User: What is the target?

Expert: It is a glyoxalase/bleomycin resistance protein/dioxygenase from Kineococcus radiotolerans, possibly just one domain. All structures and binding outcomes here are computer predictions, not measurements.

User: Here are the sequences, with a 69-residue minibinder as the starting design.

Target: MTSPSSRGPPTMTMTTTVISVALPVADQDAALAFYTGVLGCELRHDVEVWPGVRMVEVVPPGSRVGLVLLPPDSPLPMAVRLGTSDADAAYERLAGTEGVVLHNEEVLRWDDVPPMFHFSDPDGNHLVYLEEPTTPDDDG

Starting binder: SDAKKEAKKAIQAAQKRVLEAVKSKDEKGLREALRELEKEIKKTIDDPKEAERLLKLIKIASAEMLLAQ

Backbone model:
Amino acid sequence: MTSPSSRGPPTMTMTTTVISVALPVADQDAALAFYTGVLGCELRHDVEVWPGVRMVEVVPPGSRVGLVLLPPDSPLPMAVRLGTSDADAAYERLAGTEGVVLHNEEVLRWDDVPPMFHFSDPDGNHLVYLEEPTTPDDDG
Amino acid sequence: SDAKKEAKKAIQAAQKRVLEAVKSKDEKGLREALRELEKEIKKTIDDPKEAERLLKLIKIASAEMLLAQ
């Protein structure tokens, strides 16, 4: 082992960040009032992405991680959203990991959308990897 | 106003076509519908930064829902 870098072959999680975490809520207005009024979160997004589908995201003060407040029956996934600097490397690592279920046959690559794919951890929790540089504020 | 109401209807119609393409797992149709949505948003929303932010959110949400199915 002659490499001086910690970027060696076995540890592939060094650039993973958390973008947001979805939480199931019964009433998005009541939840928004709780998170902003009681917990002091800032409202980041409150938008209707499609007719009848509302995405509400709040951010605790001092944090970059969003909390996405969704009805349990939302068509938007109840998922943890992770950022990576290399979606292909993340995909390959997870493909070789027992207990992981990849939801997609490949990393989706569209113009103007971060490369992404979905998976379930061994407990069945839904996660998404989205490719972002490791300096998110500079992406601007 | 009637112009403002018509503009909102146009965006909502484009959003509906995006959702329909997502539900049918039509990736090519989804990209076409997103392109049409972009045009409607840019015509209708005065603030270019707000328009760009909204479009990006819808694009990401649409890709996520497509992949979640």
């Amino acid at each position: 082992m002659t490499s001086p870098s910690s970027r060696g072959p076995p540890t592939m999680t060094m650039t993973t960040t958390v973008i947001s975490v979805a939480l199931p809520v019964a009433d998005q207005d009541a939840a928004l009032a709780f998170y902003t009024g009681v917990l002091g979160c800032e409202l980041r997004h409150d938008v209707e992405v499609w007719p009848g589908v509302r995405m509400v995201e709040v951010v605790p003060p001092g944090s970059r991680v969003g909390l996405v407040l969704l009805p349990p029956d939302s068509p938007l996934p109840m998922a943890v959203r992770l950022g990576t600097s290399d979606a292909d490397a993340a995909y390959e690592r997870l493909a070789g990991t027992e207990g992981v279920v990849l939801h997609n046959e490949e990393v989706l690559r569209w113009d103007d959308v971060p490369p992404m794919f979905h998976f379930s951890d061994p407990d069945g929790n839904h996660l998404v990897y989205l490719e972002e540089p490791t300096t998110p504020d500079d992406d601007g | 106003s009637d112009a403002k109401k018509e503009a909102k209807k146009a965006i909502q119609a484009a959003q509906k076509r995006v959702l329909e393409a997502v539900k049918s797992k039509d990736e090519k149709g989804l990209r076409e519908a997103l392109r049409e949505l972009e045009k409607e948003i840019k015509k209708t929303i005065d603030d270019p930064k707000e328009a760009e932010r909204l479009l990006k959110l819808i694009k990401i949400a649409s890709a996520e829902m497509l992949l979640a199915q």

Where is the site?

Expert: It spans target strands and loops, including the stretch from Arg44 to Gly52, Pro75 to Arg81, and Asn104 to His118. The binder lays helix 3 across it, flanked by helices 1 and 2. Every change is made in the binder and judged against the incumbent, the best design so far.

User: Would p.Ser62Pro with p.Glu64Asp likely compromise the binder's hold?

Expert: Yes, the predicted hold is far weaker. Binder Ser62 hydrogen-bonds to target Trp50, whereas proline only packs there and may distort helix 3. Asp64 keeps the salt bridge to target Arg81. The proline is the likelier culprit, though this round cannot separate them.

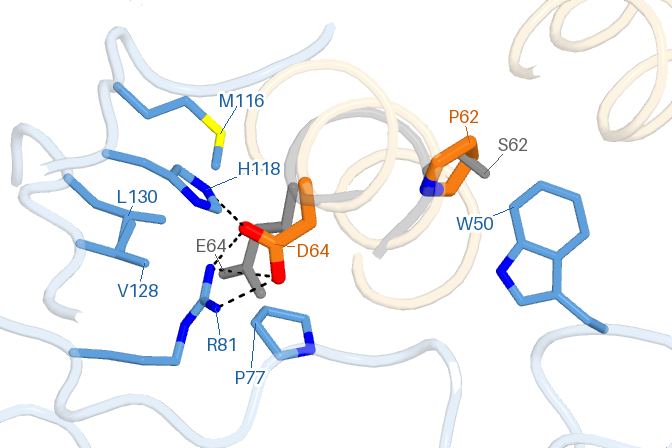
Binder p.Glu64Asp and p.Ser62Pro near target Trp50, Arg81 and His118, with old side chains gray, new ones orange and target residues blue. In every panel, a dashed line is a polar contact in that particular model; only those that persist from model to model count as bonds in the text.

User: Give a verdict on p.Leu19Tyr with p.Glu64Asp: tighter, looser or the same?

Expert: Tighter, by prediction, making this the incumbent. On helix 1, Tyr19 keeps leucine's contact with target Trp50, and its broad ring also reaches Pro75. Asp64 gives up target Met116 but rests against Pro77 and His118, hydrogen-bonding to the latter and still pairing with Arg81. Aspartate's presence here deepens the suspicion of Pro62.

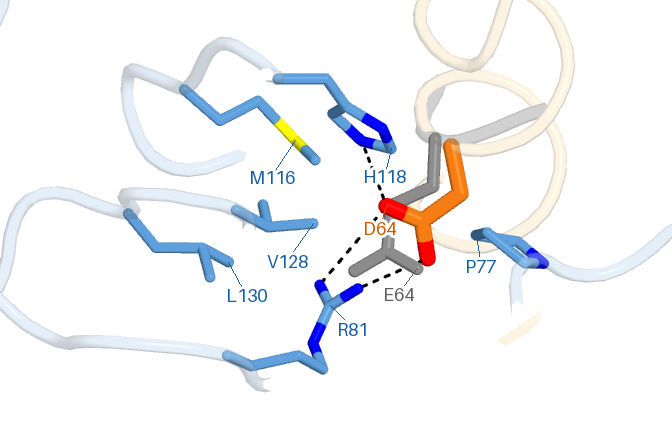
Binder p.Glu64Asp beside target Pro77, Arg81, Met116 and His118.

User: What are p.Glu27Trp, p.Leu57Thr, p.Leu66Phe and p.Leu67Ser together likely to do to binding?

Expert: Likely diminish it. Binder Trp27 and Phe66 both lie against target Trp110, but helix 3 sheds hydrophobic contact elsewhere. Thr57 keeps target Val47 while losing His45 and Met55. Ser67 hydrogen-bonds to target Asn104 but no longer covers Leu108 or Met116. Those losses plausibly outweigh the added rings.

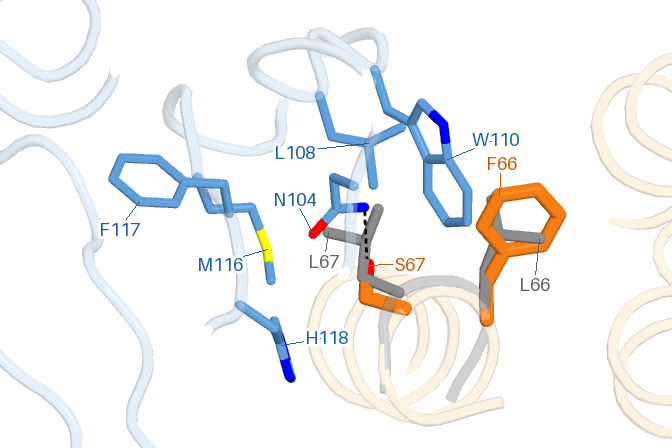
Binder p.Leu67Ser and p.Leu66Phe near target Asn104, Leu108, Trp110 and Met116.

User: If I introduce p.Gln15Ala and p.Ala61Val, does binding go down?

Expert: Yes, predicted binding drops sharply. Gln15, on helix 1, hydrogen-bonds to the target backbone at Glu48 and Val49. Alanine cannot, and makes only a backbone bond to Trp50. Binder Val61 meets target Val49 and Trp50 as alanine does, but its branched side chain may crowd them and suits a helix less well.

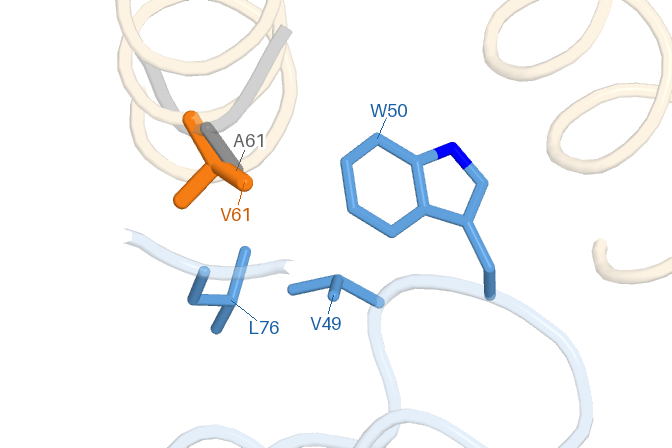
Binder p.Ala61Val beside target Val49, Trp50 and Leu76.

User: I'm tempted to drop p.Tyr19Phe with p.Asp64Ile from the panel. Would I miss a better binder?

Expert: No, it is predicted to bind about the same, so the incumbent stays. Phe19 keeps target Trp50 and Pro75 and adds Val53. Ile64 trades the salt bridge and hydrogen bond for packing against target Pro77, Arg81 and Met116. Unless the changes offset each other, neither the tyrosine hydroxyl nor the charge is essential.

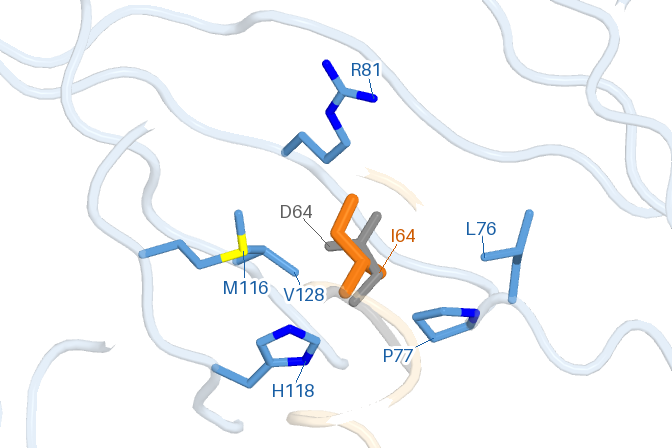
Binder p.Asp64Ile among target Pro77, Arg81, Met116 and His118.

User: Would p.Ser62His with p.Asp64Ser likely weaken the hold?

Expert: Yes, severely in the prediction, which yields no reliable bound arrangement. The incumbent's Ser62 only grazes target Trp50 and Trp110, and histidine may be too large to fit there. Ser64 also lacks the charge to pair with target Arg81. Without trustworthy new contacts, both explanations are guesses.

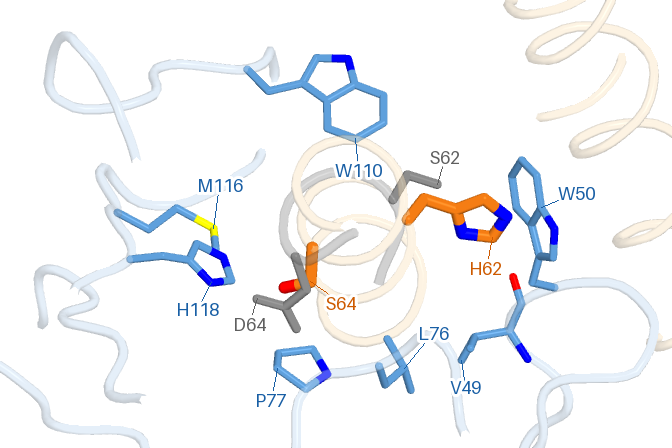
Binder p.Asp64Ser and p.Ser62His near target Trp50, Trp110 and His118.

User: What is the verdict on p.Lys59Arg, p.Ile60Thr, p.Ala61Pro and p.Leu67Ile?

Expert: Predicted to be far looser, with the binder's placement uncertain. The original residues all engage the target: Lys59 pairs with Asp112, Ile60 covers Val113 and Pro114, Ala61 meets Val49 and Trp50, and Leu67 lies by Leu108 and Met116. Proline could disrupt helix 3, but no single change can be blamed.

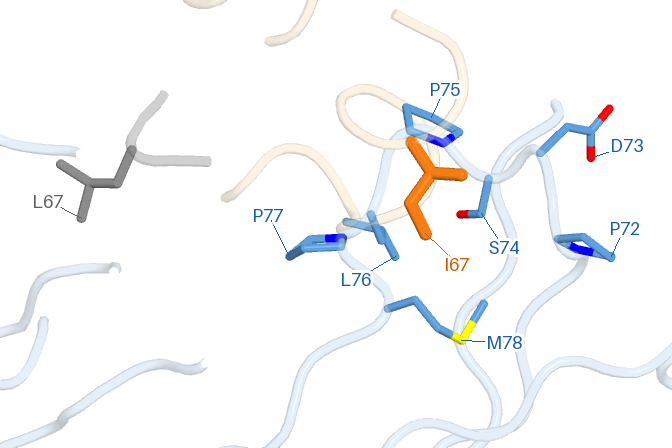
Binder p.Leu67Ile, with the variant laid onto the earlier design's pose, near target Pro75, Leu76 and Pro77.

User: What would p.Gln15Phe, p.Asp64Tyr, p.Leu67Lys and p.Gln69Tyr do to binding?

Expert: Likely diminish it greatly, and no dependable complex emerges. Phe15 cannot make glutamine's hydrogen bonds to the target backbone, Tyr64 removes the partner of target Arg81, and Lys67 brings charge to a largely hydrophobic patch. Any of these could contribute. Binder Gln69, at the chain's end, has no stable contact to lose.

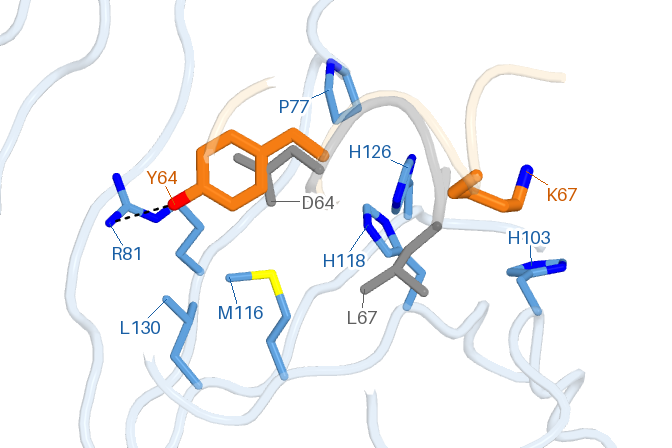
Binder p.Asp64Tyr and p.Leu67Lys near target Arg81, Met116 and His118.

User: If I introduce p.Gln12Arg, p.Lys16Gln, p.Ile60Met and p.Met65Leu, does binding fall?

Expert: No, predicted binding rises, and all four enter the incumbent. On helix 1, two glancing contacts firm up: Arg12 forms a salt bridge with target Glu48, and both it and Gln16 pack against Pro51. On helix 3, flexible Met60 keeps target Val113 and Pro114 and reaches Met116, while Leu65 adds Pro75 to its Trp50 contact. The gain belongs to the set.

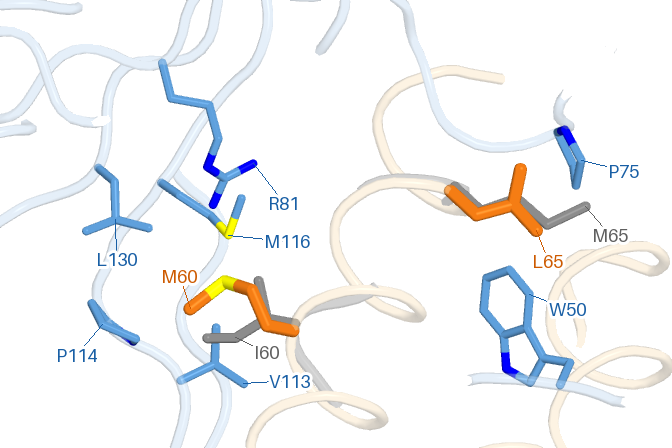
Binder p.Ile60Met and p.Met65Leu near target Trp50, Pro75, Pro114 and Met116.

User: Would skipping p.Ile58Val with p.Lys59Tyr mean missing a better binder?

Expert: No, predicted binding declines. Binder Val58 still touches target Val49. Tyr59 lies against target Trp110 and Asp112 but forfeits lysine's salt bridge to that aspartate. Other contacts appear, including binder Val18 with target Trp50, yet they apparently do not compensate.

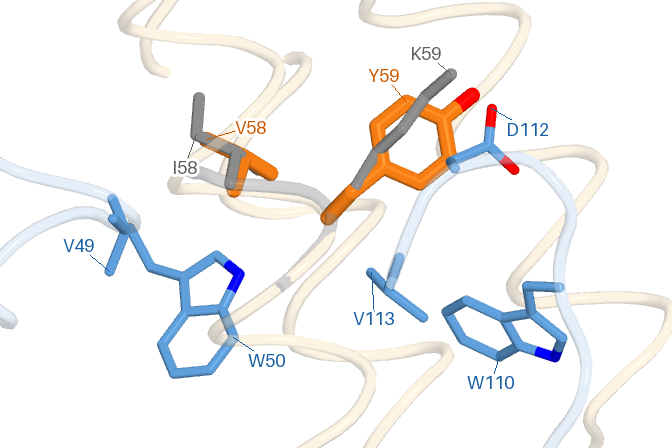
Binder p.Lys59Tyr and p.Ile58Val near target Val49, Trp110 and Asp112.

User: Would p.Leu57Ile with p.Ala68Ser likely compromise the hold?

Expert: Unlikely; the predicted hold is about the same, and neither change is kept. Ile57 covers target His45 and Val47 as leucine does, and Ser68 touches target Pro77 as alanine does. Similar sizes seem to preserve the fit.

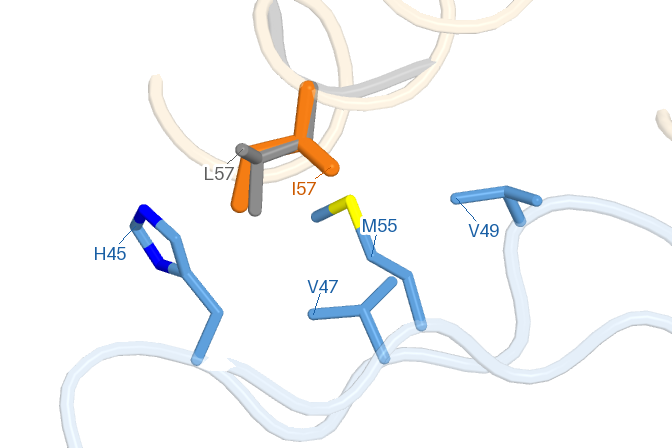
Binder p.Leu57Ile beside target His45, Val47 and Met55.

User: Tighter, looser or the same for p.Leu57Thr with p.Ala68Phe?

Expert: Looser, in the prediction. Binder Phe68 keeps target Pro77 and reaches His126, but the shorter, more polar Thr57 again loses target His45. Both designs with this threonine fall behind, which suggests position 57 prefers a larger hydrophobic residue, though it is never changed alone.

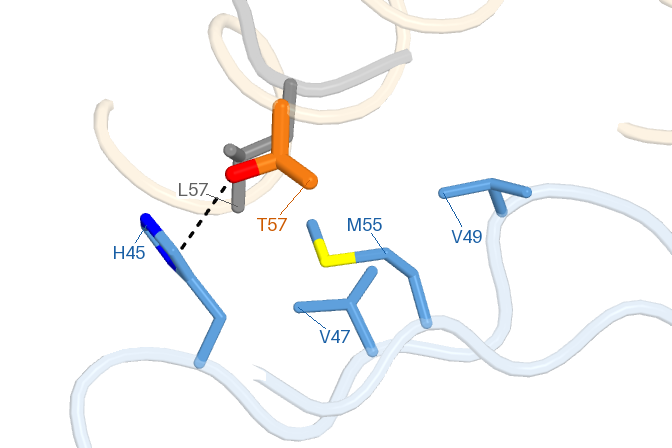
Binder p.Leu57Thr beside target His45, Val47 and Met55.

User: What are p.Arg31Lys and p.Ser62Asp likely to do?

Expert: Likely reduce binding a great deal. Position 31, on helix 2, makes no lasting target contact either way, which points toward Asp62. It hydrogen-bonds to target Trp50 and presses on Trp110, while binder Tyr19 and Leu65 both lose target Pro75. A larger, charged group here may displace the neighboring packing.

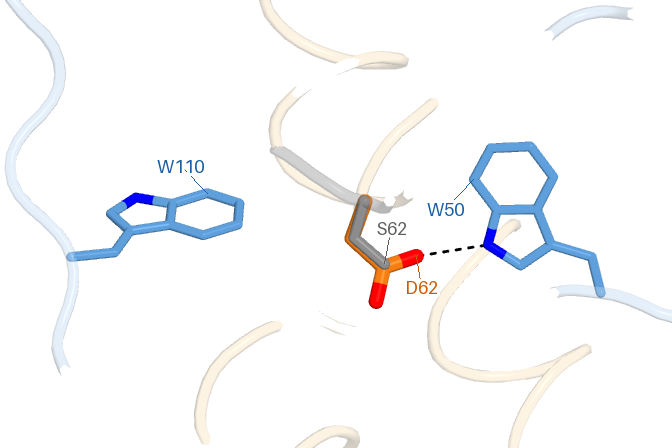
Binder p.Ser62Asp beside target Trp50 and Trp110.

User: If I introduce p.Gln16Asn and p.Leu66Met, does binding go down?

Expert: No, predicted binding holds roughly steady, so the incumbent remains. Asn16 still rests on target Pro51, and Met66 on target Trp110. Each change keeps the side chain's general character, which seems sufficient here.

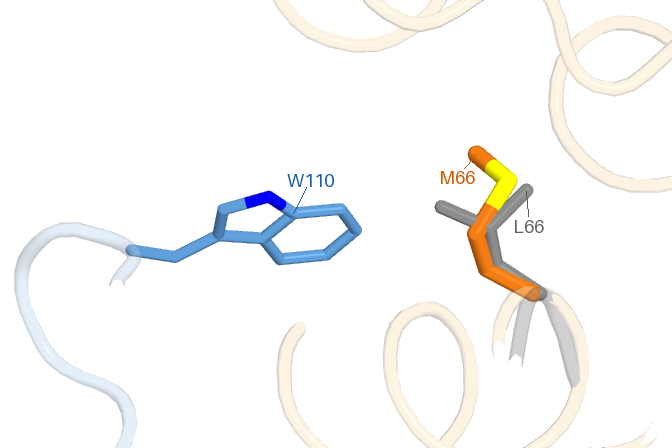
Binder p.Leu66Met beside target Trp110.

User: Would leaving out p.Leu57Asn with p.Ser62Asn cost me a better binder?

Expert: No, predicted binding falls steeply. Asn57 hydrogen-bonds to target His45 but abandons the hydrophobic Val47. Asn62 bonds to and packs against target Trp50, while binder Tyr19 again loses target Pro75. The new hydrogen bonds apparently cannot pay for the lost packing. Asparagine is neutral, so charge alone would not explain any trouble at 62.

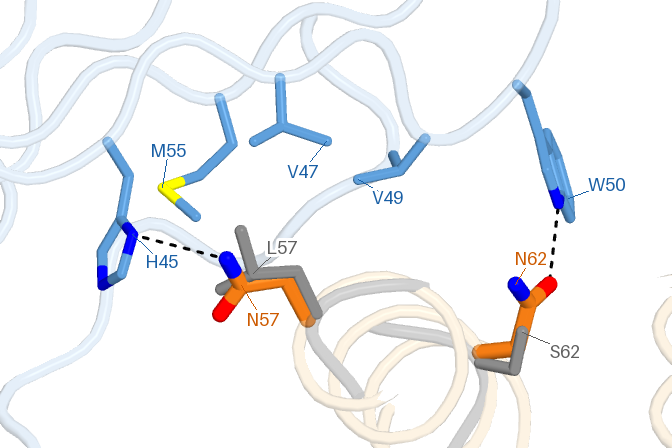
Binder p.Leu57Asn and p.Ser62Asn near target His45, Val47 and Trp50.

User: Would p.Gln15Tyr with p.Asp64Tyr likely loosen the hold?

Expert: Yes, the predicted hold is much weaker. Tyr15 bonds to the target backbone at Glu48 but no longer at Val49. Nearby, binder Arg12 loses its salt bridge, and both it and Gln16 leave target Pro51, suggesting that the ring shifts helix 1. Tyr64 packs against target Pro77, His118 and His126 but gives up Arg81. Since the Ile64 design copes without that salt bridge, bulk may be the greater problem.

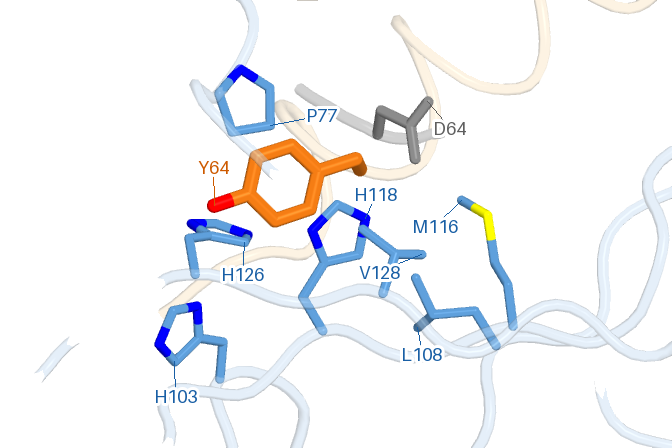
Binder p.Asp64Tyr near target Pro77, His118 and His126.

User: What is your verdict on p.Leu30Val with p.Ser62Leu?

Expert: Far looser, as modelled. On helix 2, the shorter Val30 loses leucine's contact with target Trp110. Leu62 packs against both target Trp50 and Trp110, yet binder Tyr19 and Leu65 come off target Pro75. A hydrophobic replacement thus echoes the polar ones, hinting that space at 62 is limited.

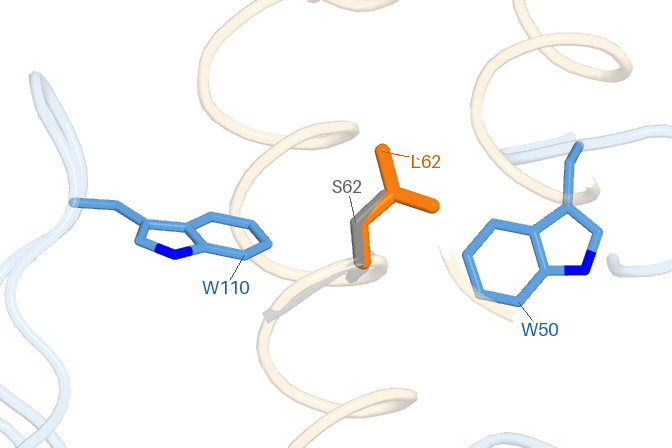
Binder p.Ser62Leu beside target Trp50 and Trp110.

User: What are p.Ile58Thr and p.Leu66Tyr likely to do to binding?

Expert: Likely enhance it, and this becomes the incumbent. Tyr66 keeps target Trp110 and extends its ring to Leu108, while binder Glu27 gains a hydrogen bond and packing with Trp110. Thr58 only brushes target Val49, where isoleucine packs against it. Better coverage around Trp110 is a plausible cause, but neither change is isolated.

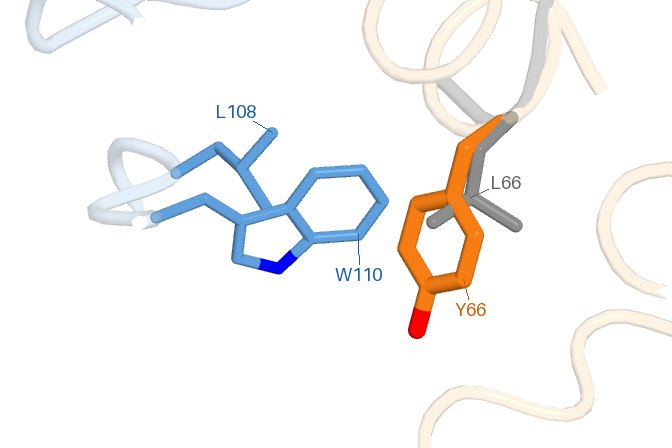
Binder p.Leu66Tyr beside target Leu108 and Trp110.

User: Which design comes out best overall?

Expert: That one. It carries p.Gln12Arg, p.Lys16Gln, p.Leu19Tyr, p.Ile58Thr, p.Ile60Met, p.Glu64Asp, p.Met65Leu and p.Leu66Tyr. It is predicted to bind far better than the start, with a confidently modelled interface.

Final binder: SDAKKEAKKAIRAAQQRVYEAVKSKDEKGLREALRELEKEIKKTIDDPKEAERLLKLTKMASADLYLAQ

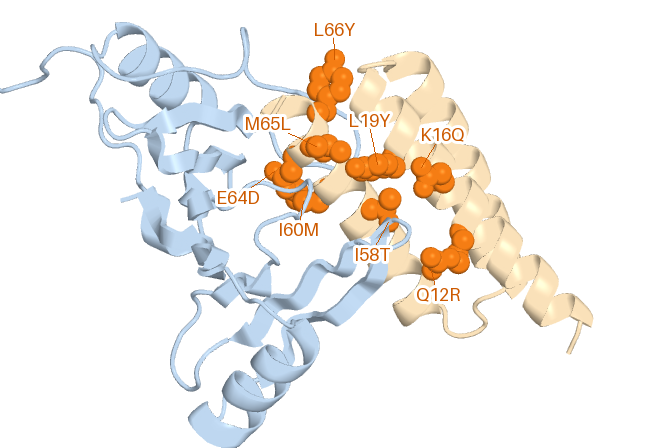
The whole final complex, with the target pale blue, the binder pale orange and side chains that differ from the start as orange spheres.

User: So what does this target want from a binder?

Expert: The predictions favor close packing around its two tryptophans, although every inference here comes from combined changes. Target Trp50 and Pro75 suit an aromatic ring at binder position 19 and leucine at 65. Target Trp110 suits leucine at 30 and tyrosine at 66, which also reaches Leu108. Along helix 3, the favored residues are leucine or isoleucine at 57 for target His45 and Val47, methionine at 60 for Pro114 and Met116, and leucine at 67 for Leu108, Met116 and His118.

The favored polar contacts are binder Gln15 with the target backbone at Glu48 and Val49, Arg12 with target Glu48, and Lys59 with target Asp112. Binder Asp64 pairs with target Arg81, though isoleucine also appears acceptable there.

Above all, the predictions favor keeping Ser62 and Ala61 small and retaining Gln15, since every design replacing one of them fares far worse. They also argue against proline within helix 3, tyrosine at 64, and polar residues at 57 or 67.